# Questions and answers on a helical minibinder and its bacterial target

Q: What is the most distinctive feature of this site?

A: A tryptophan, set among greasy side chains with lysines close by. The target is a bacterial virulence domain-containing protein from Sphingobacteriaceae, and the binder is a 70-residue helical minibinder. Everything here, from the poses to the effects on binding, is predicted in silico; nothing has been measured.

Target sequence: MKRFKFIILLLLAGTLCTGNVNATIPEYFGSTLITDLPIIITKAKTDKEDKLVLFISGDGGWNKFSQKLADSYALNGFPVIGLNSFKYFWKKKTPQETANDIAELLNKYANEWHKKKIIICGFSFGADVAPFIYQRLPDNLKNKTVLVQLISPSSFTDFEIHVMDLLSSNNSVRSMNIASEIKLMDLPVVCYYGDLEKDKPLGDLKKANLKVVILKGDHHYEKSYPEIAKINLLL

Starting design: SEEEIREKRKREIKKGAALIKQNQITPEEAKEMYEDFKKEFRKKYGYVPPDPDFFDNEDLENVDLDFDDD

Computed backbone of the complex, before any changes:
């Protein structure tokens, strides 16, 4: 029987990394984390649209639901830059630092893919931080941004992934008011909740450029991803 | 009370393992994450969490890869 310190010591010793690391692949060079953002690219299925999507994941990182939503955008002709929030926000970031990093991504891929317009989508934690990121983008990128989609946002954020909250399902006190930030935004915003979610903190928020949409499902209402990805119907 | 703490620690370890597998976390990243967890724990509770030394490897290898806290 192996020792019960297994997960913590093995995480430290690296014995849980896929077991048999292929020594012919030098991508394990850890210093790349300083210069390389944890992104996932989903290519569009057609090149008929002039918009790209930035998708900011929840604090659990990139999972099958993240990829299913990205695939739904890609099916409609929208390439997706996914940000793995678990990896990115593990080290504390200010809103301005995040906006600067996002601006570099957006400039790079808008130019590389020849896209003139930007959609910003955030899920859960990603929805909490997206308004603050948008408001701190350079003006040229704010002007290219035509829609912000917020999937299951909460009331407050502190721009941090709290390890104890993530592991223990507890919530720390957070002070940055998401509704107040949305009220400062001057573009179309769509806020989504599943009808089975217990709390819909922004569900009654009223503003001329804000639409609140209740979708069938729980926190991962994946059957509604095609509706979320039909962004031309929202504009 | 001690049994409740043990079960809570077991669940926390399983969630951590799921996040490591799902996000393909490197050993260096995992080490940093554990040190950050200890700092946060000490800040909240005033002591460093004891190392778990009583969990079976089988519990860790059967962790659900569909972690959906997002």
């Amino acid at each position: 029987m192996k020792r019960f310190k297994f997960i913590i010591l093995l995480l430290l010793a690296g014995t849980l990394c896929t077991g048999n690391v292929n020594a012919t692949i030098p991508e394990y060079f850890g210093s790349t984390l300083i210069t390389d953002l944890p992104i996932i690219i989903t290519k569009a299925k057609t090149d008929k649209e002039d918009k790209l999507v930035l998708f900011i994941s929840g604090d659990g990182g990139w999972n099958k639901f993240s990829q299913k939503l990205a695939d739904s955008y890609a099916l409609n002709g929208f390439p997706v830059i996914g940000l793995n929030s678990f990896k990115y926000f593990w080290k504390k970031k200010t809103p301005q630092e995040t906006a600067n990093d996002i601006a570099e991504l957006l400039n790079k891929y808008a130019n590389e893919w020849h896209k003139k317009k930007i959609i910003i989508c955030g899920f859960s934690f990603g929805a909490d931080v997206a308004p603050f990121i948008y408001q701190r983008l350079p003006d040229n990128l704010k002007n290219k941004t035509v829609l912000v989609q917020l999937i299951s946002p909460s009331s407050f954020t502190d721009f941090e992934i709290h390890v104890m909250d993530l592991l223990s399902s507890n919530n720390s006190v957070r002070s940055m008011n998401i509704a107040s930030e949305i009220k400062l935004m001057d573009l179309p915003v769509v806020c989504y909740y599943g009808d089975l979610e217990k709390d819909k903190p922004l569900g009654d928020l009223k503003k001329a450029n804000l639409k609140v949409v209740i979708l069938k499902g729980d926190h991962h209402y994946e059957k509604s991803y095609p509706e979320i990805a039909k962004i031309n119907l929202l504009l | 009370s001690e049994e409740e703490i043990r079960e809570k620690r077991k669940r926390e370890i399983k969630k951590g393992a799921a996040l490591i597998k799902q996000n393909q976390i490197t050993p260096e990243e995992a080490k940093e994450m554990y040190e950050d967890f200890k700092k946060e724990f000490r800040k909240k509770y005033g002591y460093v969490p004891p190392d778990p030394d009583f969990f079976d490897n089988e519990d860790l290898e059967n962790v659900d890869l569909d972690f959906d806290d997002d």

Q: How does the starting design sit on the target?

A: That tryptophan is the target's Trp90. Near it are the target's Phe86, Lys87 and Lys91, then a greasy patch of Val163, Met164, Leu166 and Leu167, and a loop containing Gly60, Trp62 and Asn63. The binder's first helix runs along the loop and part of the patch, its second helix covers Trp90 and the rest of the patch, and its acidic tail lies near the target's Phe65 and His220. Below, "the template" means the best design so far, and every edit is to the binder.

## 1. K15Q

Q: Tell me if K15Q compromises binding.

A: No, predicted binding is intact, and the template stays as it was. In the template, the binder's Lys15, on helix 1, lies against the target's Leu167 and hydrogen-bonds to Ser169. Gln15 holds neither contact steadily, and the pose shifts. A likely reading is that lysine's polar contact here is worth little.

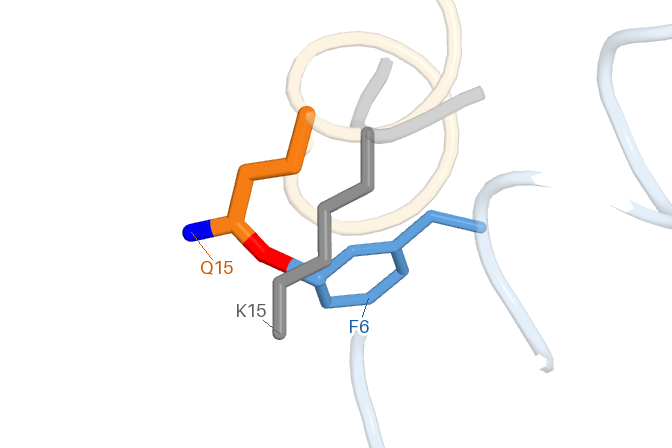
Close-up of K15Q, old side chain gray, new one orange and target residues blue, with the target's Phe6 drawn and the old binder laid onto the new pose. Dashes in these pictures mark polar contacts in a single prediction; some don't hold up in repeat predictions, and the text doesn't count them.

## 2. L60Y + D68Q

Q: Rate L60Y + D68Q: helps, hurts, or neutral?

A: Neutral, by prediction, so neither edit is kept. The binder's Leu60, on helix 3, touches the target's Ile7; Tyr60 touches Ala13 instead. In the tail, Asp68 contacts the target's Phe65 and His220, with a hydrogen bond to the histidine. Gln68 keeps that bond but loses Phe65. Glutamine is polar too, which probably explains why the bond survives without the negative charge.

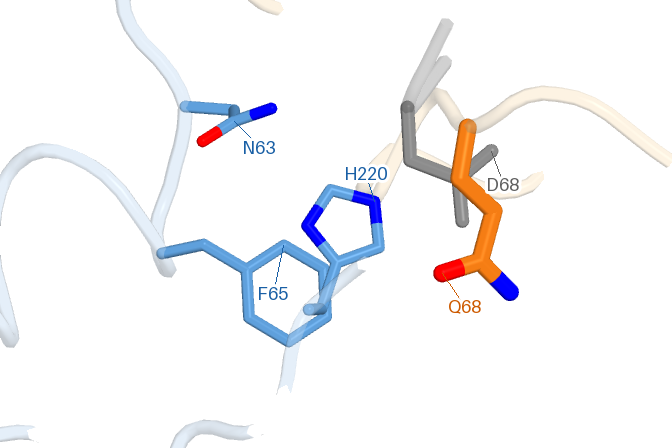
Close-up of D68Q with the target's Asn63, Phe65 and His220.

## 3. L19M + Y45F

Q: Is L19M + Y45F an upgrade?

A: No, a predicted downgrade, and the template stands. The binder's Leu19, on helix 1, nestles against the target's Gly60, Phe86 and Leu166, while Tyr45, on helix 2, rests on Met164. The model gives no trustworthy pose for the variant, so its new contacts can't be read. Both edits swap one largely greasy side chain for another, and nothing here shows which one does the harm.

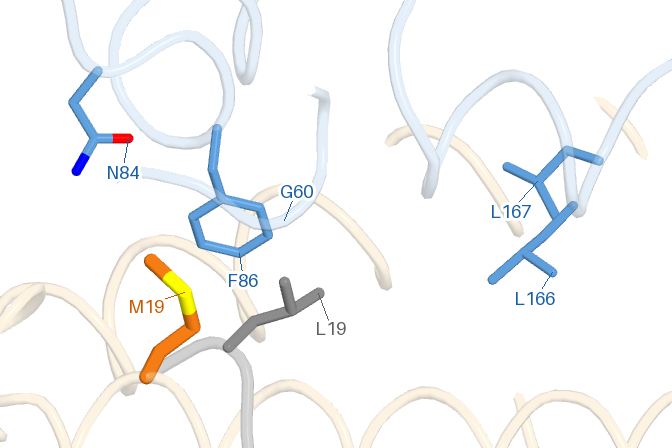
Close-up of L19M with the target's Gly60, Asn84, Phe86, Leu166 and Leu167.

## 4. F41V + D70L

Q: What's F41V + D70L likely to do to binding?

A: Likely nothing, according to the model, and the template is unchanged. The binder's Phe41, on helix 2, sits on the target's Met164; the smaller Val41 only grazes Met164 and Leu167. In the tail, Asp70 leaves Gly58, and Leu70 finds no steady partner. The binder's Phe37 gains Phe86 and Trp90 as the pose shifts, while Glu29 loses its salt bridge with Lys87. These gains and losses may offset each other.

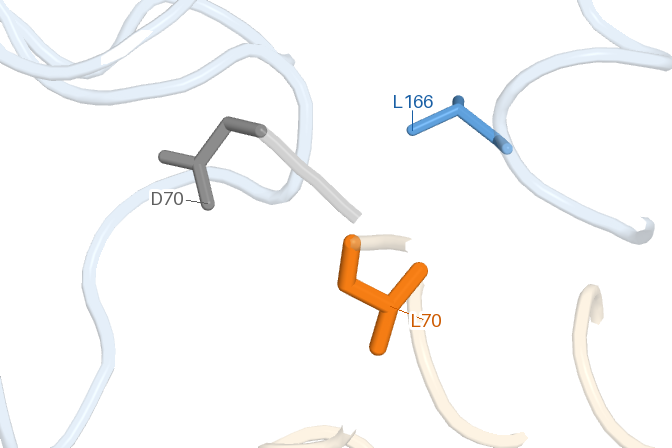
Close-up of D70L with the target's Leu166, the old binder laid onto the new pose.

## 5. F54Y

Q: Is binding to the target enhanced by the F54Y variant?

A: No, it is predicted to be essentially unaltered, and the edit is dropped. The binder's residue 54 lies in a loop and has no steady target contact as either phenylalanine or tyrosine. The added hydroxyl therefore probably has nothing on the target to act on. The pose shifts a little, and the binder's Phe37 loses Leu167.

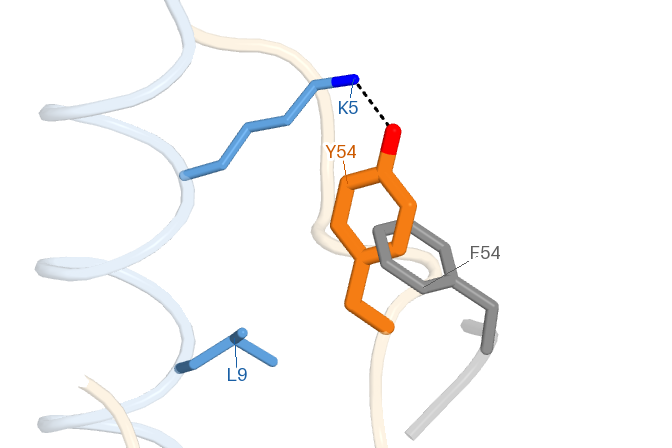
Close-up of F54Y with the target's Lys5 and Leu9, the old binder laid onto the new pose.

## 6. F37I

Q: I'm worried F37I might wreck binding. Should I be?

A: No, it is predicted to enhance it, and F37I joins the template. The binder's Phe37, in the middle of helix 2, lies over the target's Val163, Met164 and Leu167. Ile37 keeps Val163 and picks up Trp90 and Leu11. Isoleucine is smaller but still greasy, so it may fit better between the tryptophan and the patch. The whole pose shifts as well, so the gain may not come from this side chain alone.

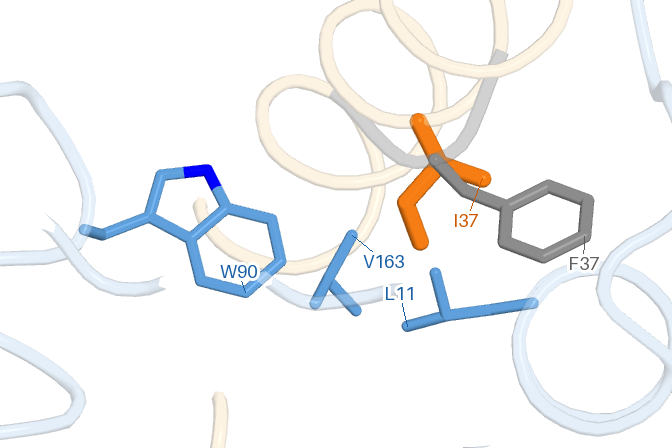
Close-up of F37I with the target's Leu11, Trp90 and Val163, the old binder laid onto the new pose.

## 7. K8T

Q: Tell me if K8T compromises binding.

A: It doesn't, as far as the model can tell: binding is intact, and the template stays put. The binder's Lys8, early in helix 1, only brushes the target's Ser168, and Thr8 touches nothing steadily. With so little contact to lose, a small effect is unsurprising. Glu12 and Glu40 both gain contact with Met164, and Ile37 with Leu167, yet the ranking barely moves.

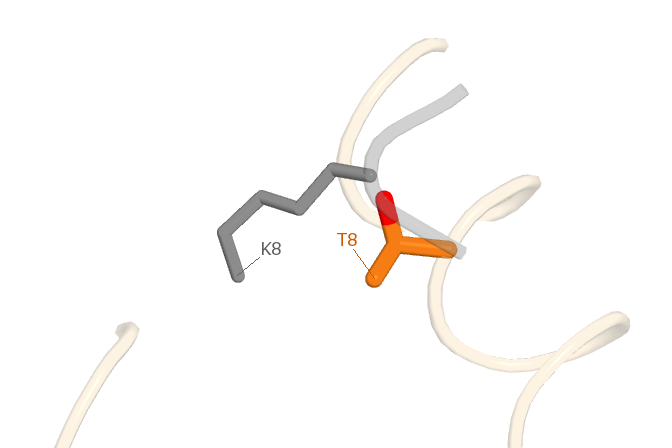
Close-up of K8T, with no target residue close enough to be drawn and the old binder laid onto the new pose.

## 8. K15I

Q: Rate K15I: helps, hurts, or neutral?

A: Helps, by prediction, and K15I joins F37I in the template. The binder's Lys15 was lying against the target's Leu167, and Ile15 does the same. Isoleucine is greasy and uncharged, which probably suits a leucine better than lysine does. The binder also settles into a different pose, so this one contact may not be the whole story.

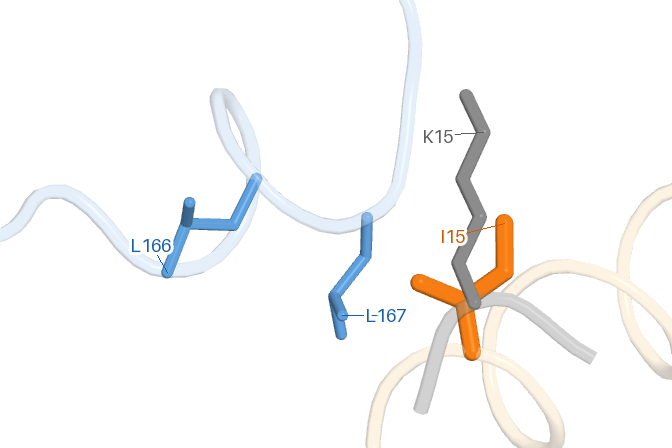
Close-up of K15I with the target's Leu166 and Leu167.

## 9. Q24D

Q: Is Q24D an upgrade?

A: No, a downgrade in the predictions, so Gln24 stays. The binder's residue 24, in the loop after helix 1, just grazes the target's Lys87 before and after the edit. An acid near a lysine sounds favorable, and the binder's Glu29 even forms a salt bridge with Lys87 here. Against that, Ile20 loses Phe86, Glu12 loses Ser168 and Glu40 loses Met164. The contacts don't clearly explain the result.

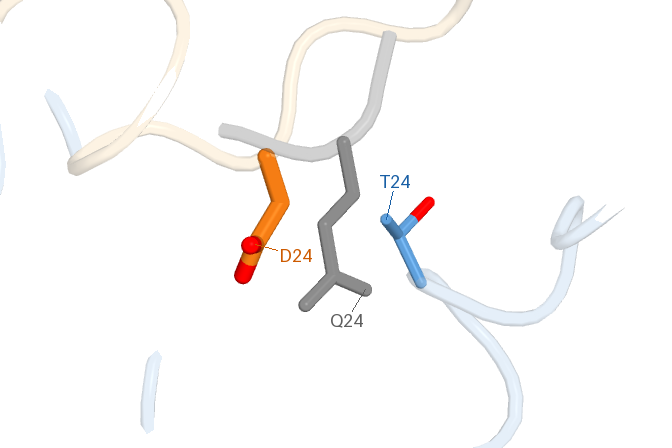
Close-up of Q24D with the target's Thr24, the old binder laid onto the new pose.

## 10. E12Q + M33F

Q: What's E12Q + M33F likely to do to binding?

A: Likely diminish it, and by a large margin, so the template is kept. The binder's Glu12, on helix 1, touches the target's Leu167 and Ser168; Met33, on helix 2, covers Phe86 and Trp90. The variant's pose is too uncertain to show what replaces those contacts. One edit removes a charge and the other adds a rigid ring, but the two are never separated, so the blame can't be assigned.

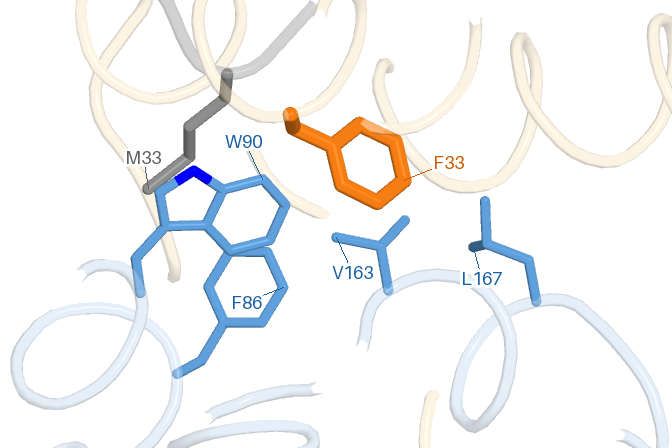
Close-up of M33F with the target's Phe86, Trp90, Val163 and Leu167, the variant laid onto the earlier design's pose.

## 11. Q22F + I37V

Q: Is binding to the target enhanced by the Q22F + I37V variant?

A: No, it is predicted to be strongly diminished, and neither edit is kept. The side chain of the binder's Gln22, on helix 1, hydrogen-bonds to the backbone of the target's Gly60 and lies against Asn63. Phe22 has no polar group to make that bond, which may contribute. Ile37 rests on Trp90. The variant's own pose can't be trusted, and this pair alone doesn't divide the loss.

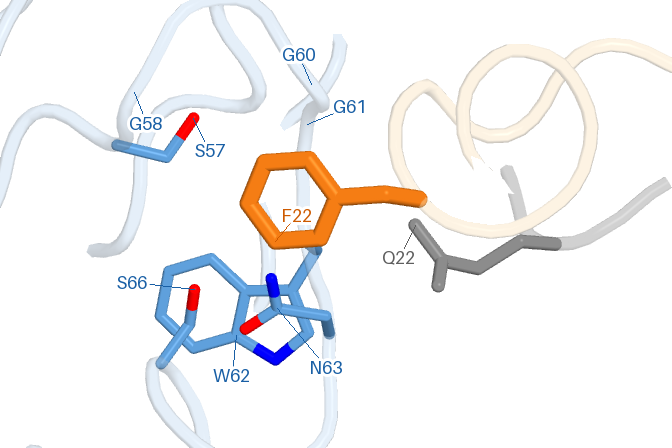
Close-up of Q22F with the target's Ser57, Gly58, Gly60, Gly61, Trp62, Asn63 and Ser66, the variant laid onto the earlier design's pose.

## 12. I37V

Q: I'm worried I37V might wreck binding. Should I be?

A: Yes, binding is predicted to worsen, though less severely than with Q22F alongside, and Ile37 stays. Val37 still reaches the target's Trp90, but valine is smaller and probably fills the space less well. The binder's Ile20 also loses Phe86. Since I37V alone costs less than the pair, Q22F probably adds harm of its own.

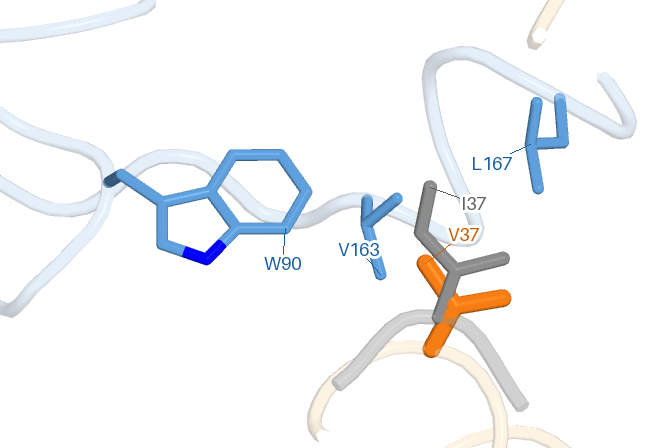
Close-up of I37V with the target's Trp90, Val163 and Leu167, the old binder laid onto the new pose.

## 13. Q24D + I25P

Q: Tell me if Q24D + I25P compromises binding.

A: It doesn't; it is predicted to strengthen it, and both edits join the template. The backbone of the binder's Asp24 now hydrogen-bonds to the target's Lys87, which Glu29 also meets in a salt bridge. Pro25 only skims Lys87, where Ile25 had covered both Phe86 and Lys87. Proline stiffens a loop, which may help hold this arrangement. Q24D alone ranked worse, so the gain depends on I25P being present; I25P by itself is untested.

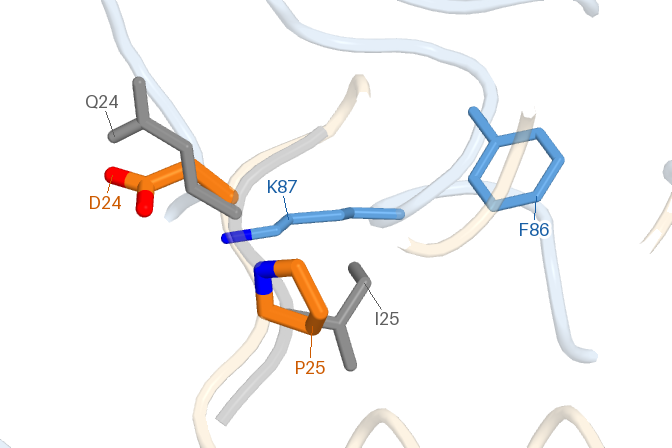
Close-up of Q24D + I25P with the target's Phe86 and Lys87.

## 14. N23F

Q: Rate N23F: helps, hurts, or neutral?

A: Hurts, and badly, by prediction; Asn23 stays. At the end of helix 1, the side chain of the binder's Asn23 hydrogen-bonds to the backbone of the target's Gly60 and Trp62, and Asn23 also bonds to Asn84. Phe23 lies against Gly61, Asn84 and Phe86, but its greasy ring cannot replace those side-chain bonds, the probable reason for the loss. The backbone bonds from residues 23 and 24 to Lys87 disappear too.

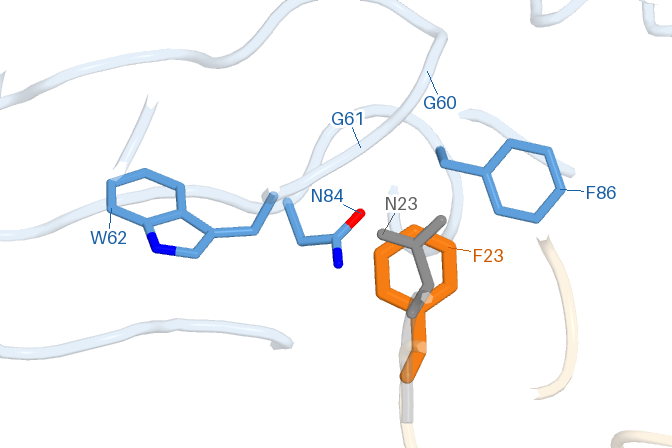
Close-up of N23F with the target's Gly60, Gly61, Trp62, Asn84 and Phe86.

## 15. N23D + D69M

Q: Is N23D + D69M an upgrade?

A: No, a steep downgrade in the predictions, and the template holds. Asp23 is close to asparagine in size but carries a charge and lacks the amide, so it probably can't keep the same set of hydrogen bonds. In the tail, the binder's Asp69 touches the target's Gly60 and hydrogen-bonds to Asn63, a bond methionine is poorly suited to make. The pose is unreliable, and the two effects can't be separated.

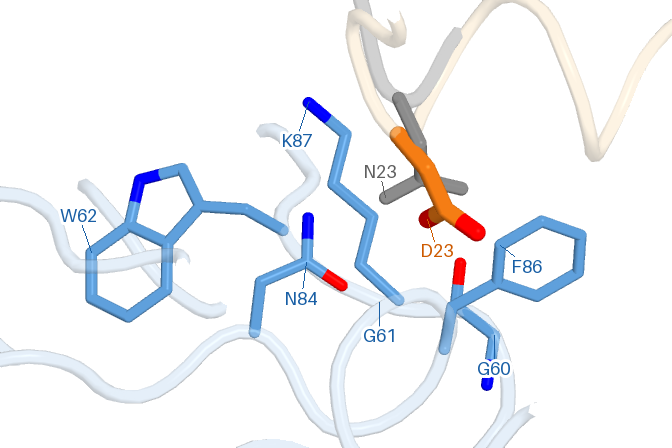
Close-up of N23D with the target's Gly60, Gly61, Trp62, Asn84, Phe86 and Lys87, the variant laid onto the earlier design's pose.

## 16. L19F

Q: What's L19F likely to do to binding?

A: Likely nothing, on the model's ranking, so Leu19 remains. Phe19 keeps the target's Phe86 and Leu166 and adds Gly60. Both side chains are large and greasy, which probably explains why they are interchangeable here.

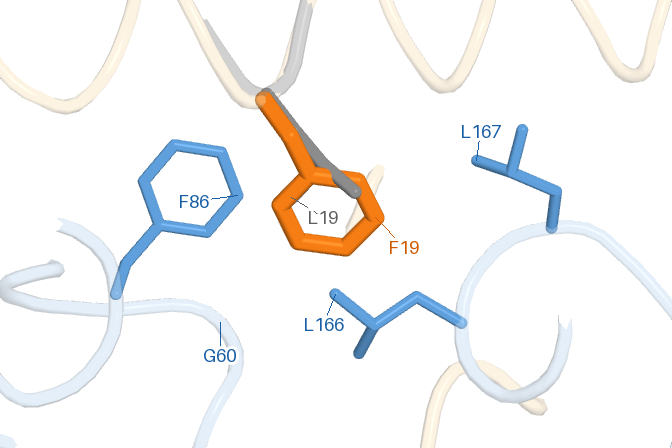
Close-up of L19F with the target's Gly60, Phe86, Leu166 and Leu167.

## The best design

Q: Which design comes out on top?

A: The template carrying F37I, K15I, Q24D and I25P. It is predicted to be far better than the starting design, with a confidently modelled interface.

Best design: SEEEIREKRKREIKIGAALIKQNDPTPEEAKEMYEDIKKEFRKKYGYVPPDPDFFDNEDLENVDLDFDDD

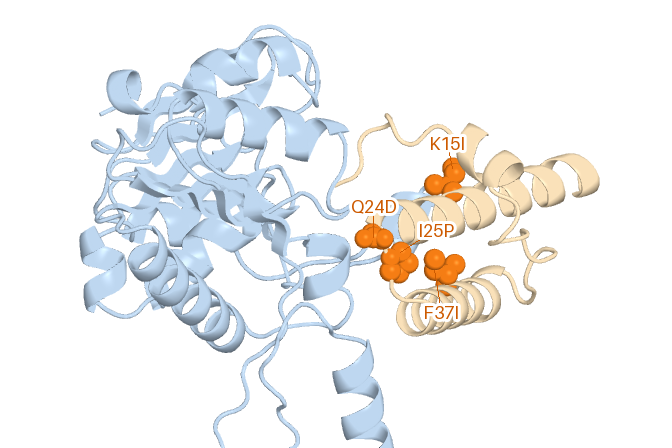
The whole final complex, target pale blue and binder pale orange, with the side chains that differ from the start as orange spheres.

## What this target wants from a binder

Q: Which positions carry the interface, and what does each need?

A: On helix 1, the predictions favor asparagine at 23, where its side chain bonds to the target's loop; both replacements rank far worse, though the aspartate came with D69M. Position 15 favors greasy isoleucine against Leu167, while lysine and glutamine rank alike. Position 19 accepts leucine or phenylalanine; methionine was tried only alongside Y45F. On helix 2, position 37 favors isoleucine near Trp90 and Val163, over both phenylalanine and valine. In the loop between them, aspartate at 24 pays off only with proline at 25.

Q: What should be avoided?

A: The predictions advise against giving up Asn23's hydrogen bonds for greasy contact, or trimming Ile37. Swapping Gln22 for phenylalanine looks risky, and so does changing Glu12 and Met33 together, though no single edit there is isolated. A salt bridge to Lys87 is no guarantee either: it appears in a variant that ranks worse as well as in the best design. Edits at 8 and 54, where there is little or no contact, change little.